The starting design was a 119-residue nanobody modelled against an EthD family reductase from Chloroflexota. It sat mainly on a helical stretch of the target, with CDR2 at the centre of the interface and CDR1 and CDR3 alongside.

Target sequence: MIKFMVMFRQPENAERFENTYQDFLALVERIPDIRRRQVVHGTGSPGGAPMYYRILEIYFDSQDIMEESLKSDAGQEAGAELYRLPKDSFELLYGDVYEEDGGSTPTAEPADAPAESSAEPAEEAQAGAVKASSAD

Starting nanobody: QVQLVESGGGLVQPGGSLRLSCAASGFTFDTYSMYWVRQAPGKGPEWLSHMYIFIGSAKYTDSVKGRFTISRDNAKNTLYLQMNSLKPDDTAVYYCVAEERRRDRTYYWGQGTQVTVSS

Modelled complex:
Amino acid sequence: MIKFMVMFRQPENAERFENTYQDFLALVERIPDIRRRQVVHGTGSPGGAPMYYRILEIYFDSQDIMEESLKSDAGQEAGAELYRLPKDSFELLYGDVYEEDGGSTPTAEPADAPAESSAEPAEEAQAGAVKASSAD
Amino acid sequence: QVQLVESGGGLVQPGGSLRLSCAASGFTFDTYSMYWVRQAPGKGPEWLSHMYIFIGSAKYTDSVKGRFTISRDNAKNTLYLQMNSLKPDDTAVYYCVAEERRRDRTYYWGQGTQVTVSS
């Protein structure tokens, strides 16, 4: 699975950005063979204000499918609309997406300590693979 | 005003190489699909290669596939055509073409550069 990412920096004028983004998004919706679309809204960073205002993530089944979809008339129209934004206001990236083993941290406690007076067992977290889907 | 200026043409022996350049100005280079087109004397235009916007990939006609490579340098607003293993049949005027991908889809042509492949 391939993910194509559009990473928008903080806009100078949020209202104008949102209007242009909606026009762009309407064109993106016409791009063939999109498997999934997700949006990340930047809410913060460890160093303070987030660098990215919004990240649009578009999934395709393979790199060949992504390339053919983006070469389509719909894909090229969406690209031309995106490029009406200021040159340094967004970044593009695509890459392979893998679900790694152990995608969640187990919550079970070691049984090394003797059952110490605690009559109630710790709440068992549901251990297992977690499908990571976190944009919202 | 859109301007496209080709350079790098000339006389070369069969089997030789040339690199064509197309300097672009008067528009936002990144937003245009770019093409190389050639026209030999007495023949119609042949669209050789298409450099797409957005994803940086390219398409080639069969007659040049594997011998010619299109590339773009967005920092220099320049399109390139690397031509290897040149044949006499490659003799033509080579044009750089820019396509504006909006509702009307407009094409802008350079003035061309002559490539001559002969012994």

Every structure and outcome here came from computation, and none was measured in an assay. Residues are numbered sequentially along each chain, without an antibody numbering scheme.

In CDR2, F54 reached a hydrophobic patch formed by the target's strand residues F4 and L92 and helical residues L70, G79, L82 and Y83. Y52 lay against target K71 and Q76, I53 against Q76 and A80, and I55 against L70 and K71. Q76 was also hydrogen-bonded to the backbone of I53 and to S33 in CDR1. Binder D30 and T31 rested on target Y83, while R101 in CDR3 touched Q76 and formed a salt bridge with D73.

Within the binder, D30E and F54M together greatly increased the predicted affinity. The longer glutamate in CDR1 kept target Y83 and reached K87 to form a salt bridge. The methionine in CDR2 retained F4, L70 and G79 but gave up L82, Y83 and L92. Nearby, binder T31 gained A80, I53 gained Y83, and R102 paired with E81. A flexible side chain may have let the loops settle better, though neither substitution was tried alone. This candidate became the working design.

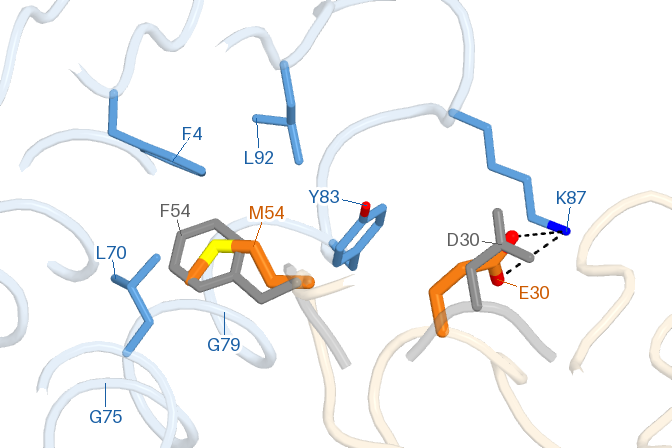
F54M and D30E among target F4, L70, G79, Y83 and K87, with old side chains in gray, new ones in orange and target residues in blue. Each close-up shows one of several predicted models, with close polar atoms joined by dashes; a bond that most other predictions lack is treated as absent in the text.

With I55L in CDR2, the binder was expected to bind about equally well. Leucine met target L70 and K71 just as isoleucine had, suggesting that this surface cared little where the side chain branched. The working design kept I55.

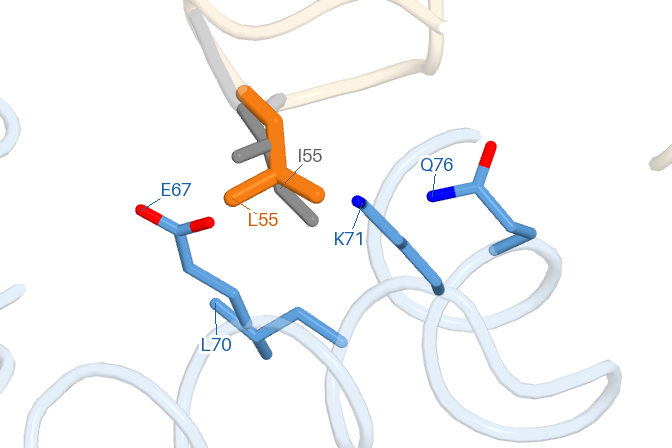
I55L beside target E67, L70 and K71.

The variant carrying M54L, E99G and D104R was predicted to bind less tightly than the working design. At binder position 54, leucine held only target G79, losing F4 and L70. The two CDR3 positions made no consistent contact before or after, but removing two acids and adding a glycine and an arginine could have altered that loop's shape and charge. The cause could not be separated out, and all three were dropped.

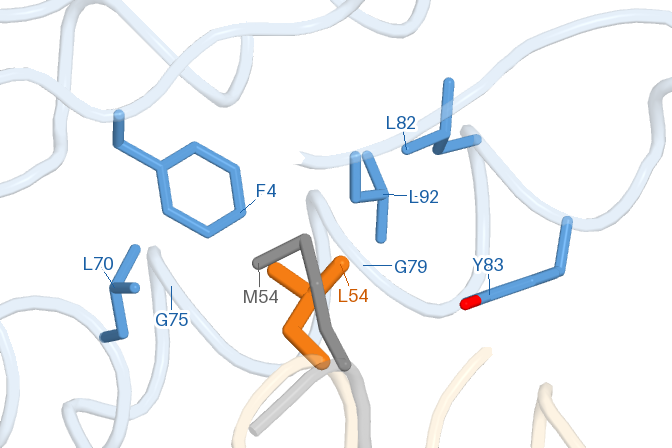
M54L with target F4, L70, G79 and L92.

The computed consequence of I53V was much weaker binding. Valine preserved the CDR2 backbone hydrogen bond to target Q76 and still touched G79 and Y83, but it lost the close fit against Q76 and A80. Since this substitution came alone, isoleucine's extra carbon appeared to fill an important space against the helix. I53 stayed.

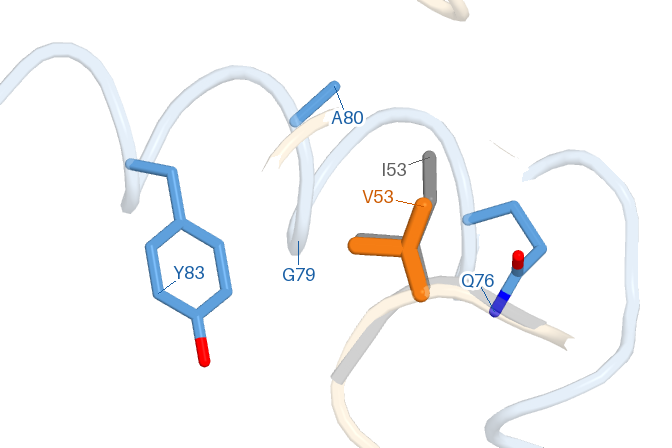
I53V against target Q76, G79, A80 and Y83.

Combining T31D, Y52W and R101E gave a large predicted impairment. The model could no longer place the binder reliably, so the new contacts were unknown. Previously, T31 had touched target A80 and Y83, Y52 had touched K71 and Q76, and R101 had paired with D73. An acid facing D73 or a bulkier ring at 52 could each have been disruptive. None was kept.

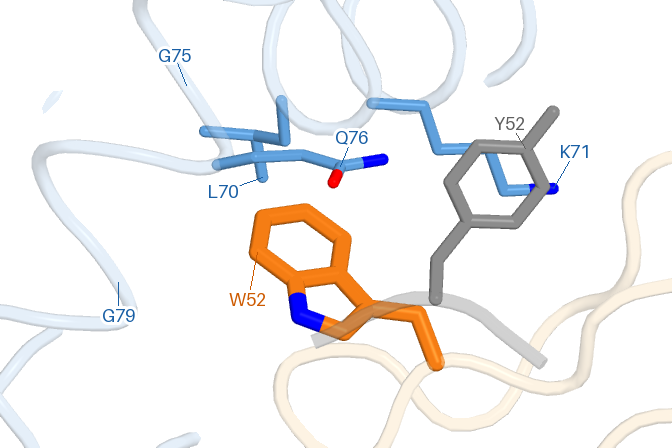
Y52W near target L70, K71 and Q76.

For E30G, T31I and M54F, the computed verdict was strongly unfavorable. Glycine at binder position 30 lost the salt bridge to target K87 and only grazed Y83, while isoleucine at 31 kept Y83 but lost A80, as did R102. Phenylalanine at 54 added L82 to methionine's contacts, which suggested that wider coverage of the patch could not make up for a looser CDR1. The working design was unchanged.

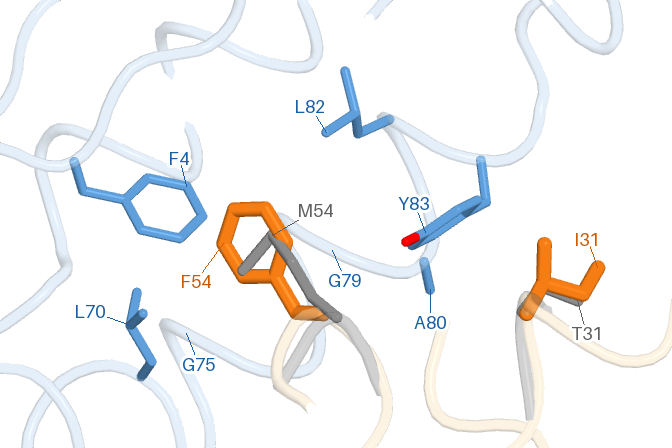
M54F and T31I with target F4, L70, A80, L82 and Y83.

Making T31L, I55M and R105M sharply decreased the modelled affinity. Leucine at binder position 31 lost target A80, and methionine at 105 in CDR3 gave up arginine's salt bridge to D73. Methionine at 55 added E67 to L70 and K71, but neighbouring M54 came away from F4. Any of these losses could have contributed, and the candidate was set aside.

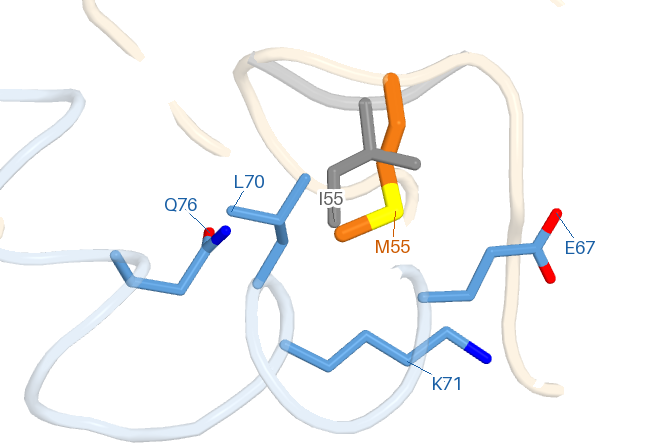
I55M beside target E67, L70 and K71.

With F29V in CDR1, the binder was expected to bind better. Neither side chain consistently touched the target, and binder E30 actually lost Y83 while T31 and R102 lost A80. The contacts did not explain the gain, though a smaller residue may have changed how CDR1 sat on the nanobody's core. V29 entered the working design.

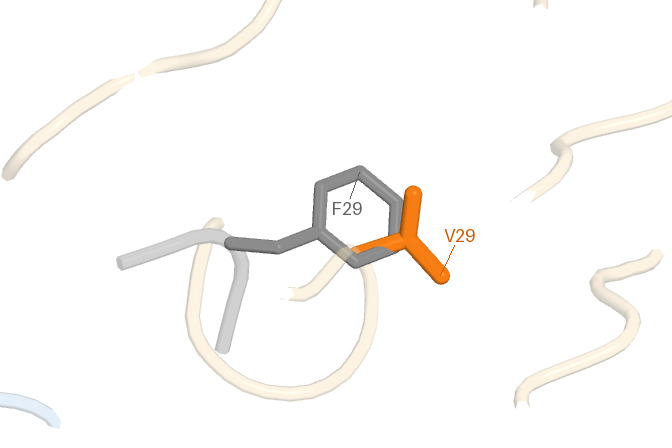
F29V, with no target residue close enough to be drawn.

The I55T and R105K variant was predicted to bind far less tightly. Binder I55 had by then been resting on target E67 and K71, whereas the smaller, polar threonine touched only L70, and nearby S57 lost a hydrogen bond to K71. Lysine at 105 lost arginine's marginal contact with D73. Reduced nonpolar cover at 55 was a plausible cause, and neither substitution was retained.

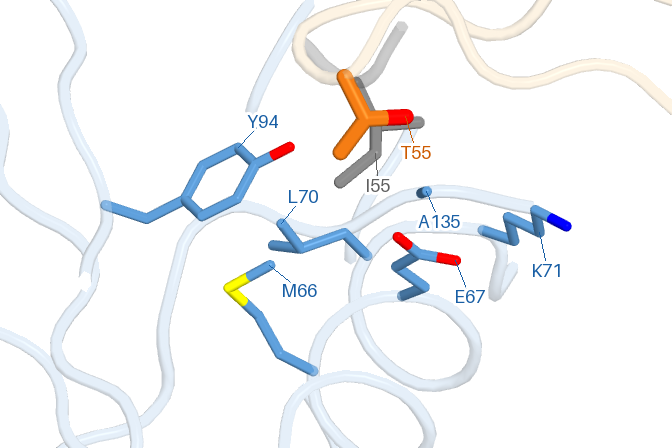
I55T among target M66, E67, L70 and K71.

The modelled consequence of Y52S, I53H and M54I was greatly weakened binding. No trustworthy arrangement of the complex emerged. These consecutive CDR2 residues had covered the target from K71 and Q76 to Y83, F4 and L92, so losing a ring, adding a polar group and introducing a branch all at once probably spoiled the central fit. The working design stood.

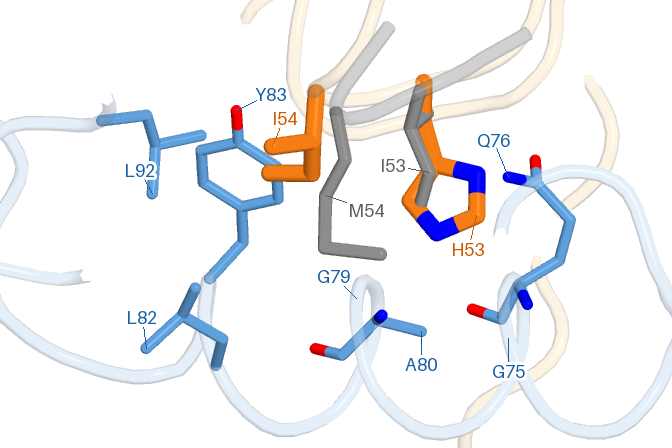
I53H and M54I laid onto the earlier design's pose, near target Q76, G79, A80, Y83 and L92.

Together, T31S, Y52F and R101Y gave a predicted improvement. Serine at binder position 31 still touched target Y83, and phenylalanine at 52 kept K71 and Q76, so the tyrosine hydroxyl seemed dispensable. At 101, tyrosine gave up the D73 salt bridge but lay across Q76 and E77, perhaps offering the helix a broader surface. Binder E30 also regained Y83, and R102 regained A80. All three were carried forward as a group.

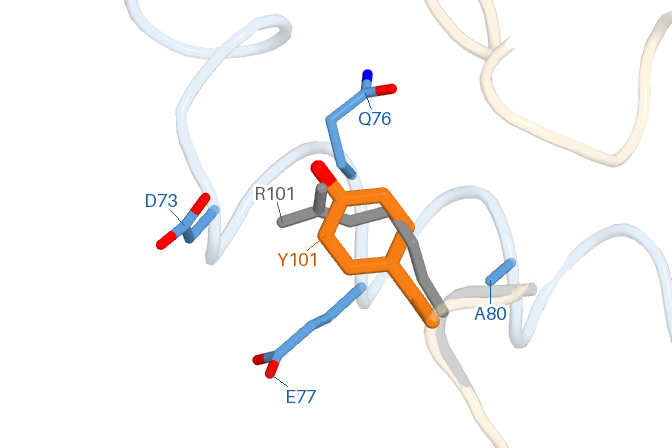
R101Y beside target D73, Q76, E77 and A80.

For S31L, R102Y and R105N, the predicted verdict was unfavorable. Tyrosine at binder position 102 removed a positive charge near target R84 and still touched it, but lost A80 and the E81 salt bridge. Asparagine at 105 lost the bridge to D73. Leucine at 31 kept Y83, while E30 lost Y83 and I53 loosened against Q76. New contacts from M54 to Y83, including a backbone hydrogen bond, and from Y101 to A80 apparently did not compensate. The candidate was discarded.

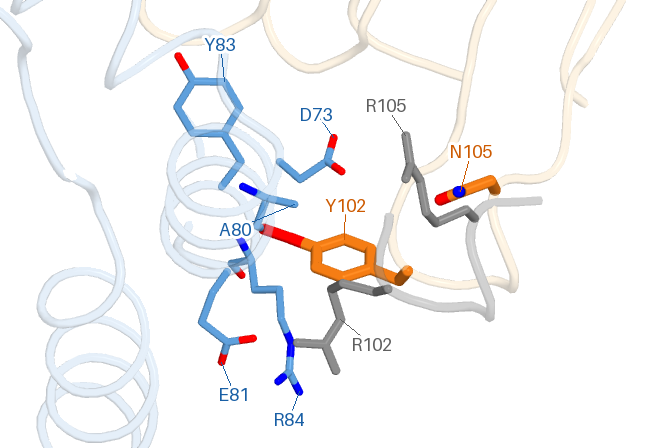
R102Y and R105N with target D73, A80, E81 and R84.

Introducing I55L, G56N and E100D increased the computed affinity. Leucine at binder position 55 touched the same target residues as isoleucine, E67, L70 and K71, while 56 in CDR2 and 100 in CDR3 remained without regular contacts. Y101 gained a hydrogen bond to D73, and S57 lost its bond to K71. Because I55L had earlier been neutral alone, an indirect effect of the other two on loop shape seemed possible. All three joined the working design.

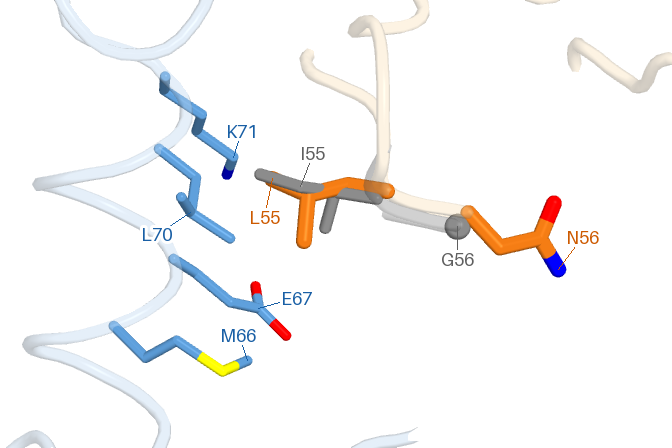
I55L and G56N near target M66, E67, L70 and K71.

With S33N in CDR1, the binder was expected to bind worse. Both side chains hydrogen-bonded to target Q76, so the contacts offered no explanation. The larger amide may simply have fitted less comfortably. S33 was retained.

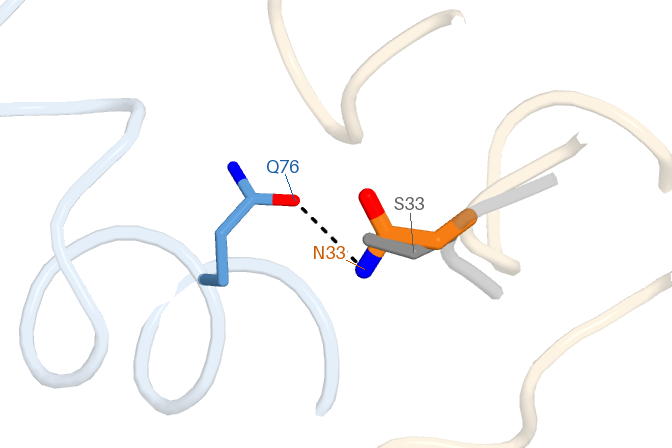
S33N next to target Q76.

The variant with M54Q and Y101R was modelled as binding much less tightly. Glutamine at binder position 54 kept target L92 and gained Y83 but left F4 and G79, as might be expected of a polar group in a hydrophobic patch. Arginine at 101 restored the D73 salt bridge and kept Q76 but lost E77. Binder S33 also lost its hydrogen bond to Q76, and L55 came off E67 and K71. Both substitutions were rejected.

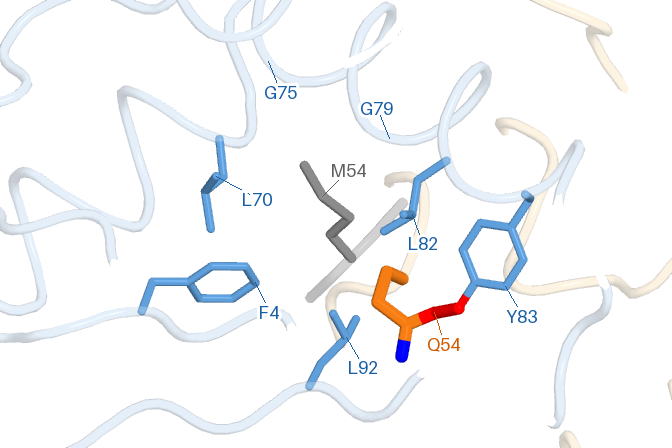
M54Q among target F4, G79, Y83 and L92.

The predicted consequence of F52T, Y101N and R102L was a large loss of binding. Threonine at binder position 52 still reached target K71 and Q76, but asparagine at 101 kept only Q76, losing D73 and E77. Leucine at 102 removed the charge near R84 and settled against A80, E81 and R84, and binder K59 gained K71. Those additions probably could not replace two aromatic rings. The working design was left as it was.

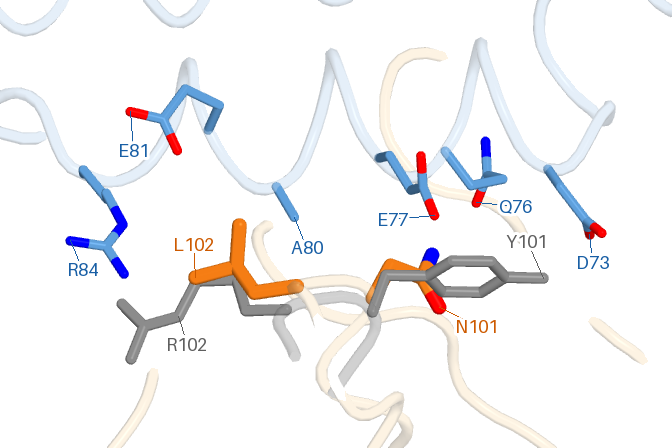
Y101N and R102L with target D73, Q76, E77, A80, E81 and R84.

Pairing F52Y with M54L made essentially no predicted difference. Either ring at binder position 52 met target K71 and Q76, and leucine at 54 kept F4 and G79 while losing L92. Leucine thus seemed tolerable here, hinting that the earlier M54L candidate had suffered from its CDR3 substitutions or its different background. F52 and M54 stayed.

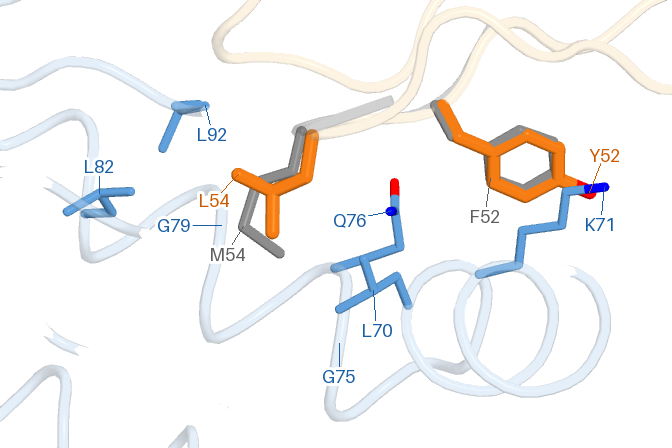
M54L and F52Y near target L70, K71, Q76, G79 and L92.

For S33T, L55F and Y101D, the computed verdict was strongly unfavorable. Threonine at binder position 33 lost the hydrogen bond to target Q76, and aspartate at 101 lost D73 and only brushed Q76, E77 and A80, plausibly repelled by the nearby acids. Phenylalanine at 55 kept leucine's partners. Binder I53 loosened against Q76 and M54 traded F4 for L70. New bonds from S57 to K71 and D100 to R84 did not appear to offset this, and the candidate was not adopted.

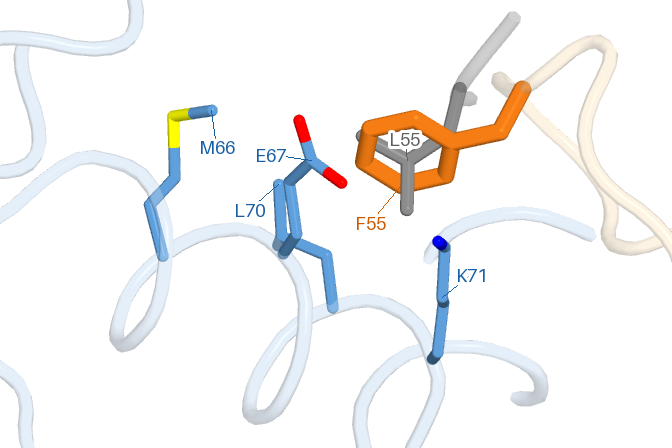
L55F beside target M66, E67, L70 and K71.

The best design overall carried F29V, D30E, T31S, Y52F, F54M, I55L, G56N, E100D and R101Y. It had a confidently modelled interface and was predicted to bind far better than the start.

Final nanobody: QVQLVESGGGLVQPGGSLRLSCAASGFTVESYSMYWVRQAPGKGPEWLSHMFIMLNSAKYTDSVKGRFTISRDNAKNTLYLQMNSLKPDDTAVYYCVAEDYRRDRTYYWGQGTQVTVSS

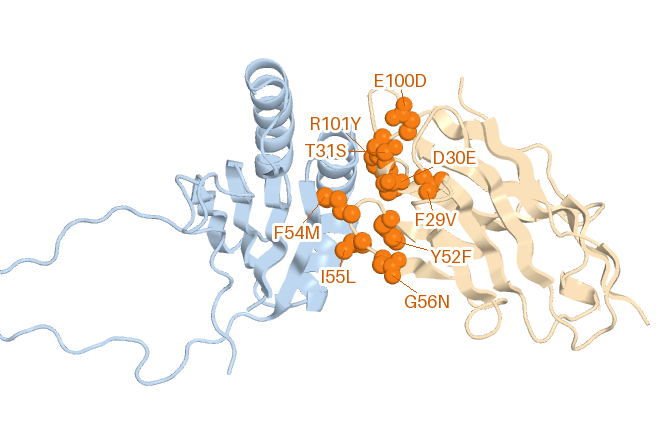
The whole final complex, with the target in pale blue, the binder in pale orange and side chains that differ from the start as orange spheres.

The predictions favored a binder that surrounded target Q76 and covered the neighbouring hydrophobic patch. The clearest preferences, from single substitutions, were isoleucine over valine at binder position 53, against Q76, G79, A80 and Y83, and serine over asparagine at 33, hydrogen-bonded to Q76. The rest of the CDR2 contact suited phenylalanine or tyrosine at 52, methionine or possibly leucine at 54 toward F4 and G79, and leucine or isoleucine at 55 along L70 and K71. Valine was preferred to phenylalanine at 29, away from the interface.

The evidence at the edges came from combined substitutions and was less certain. It favored glutamate at binder position 30 and a small residue at 31 beside target Y83, tyrosine at 101 across D73, Q76 and E77, and arginine at 105 paired with D73. Replacing R102 never accompanied a gain, despite its nearness to target R84. The predictions argued for avoiding bulk at 31, small side chains at 52, polar ones at 53 through 55, and an acid at 101 facing the target's D73 and E77.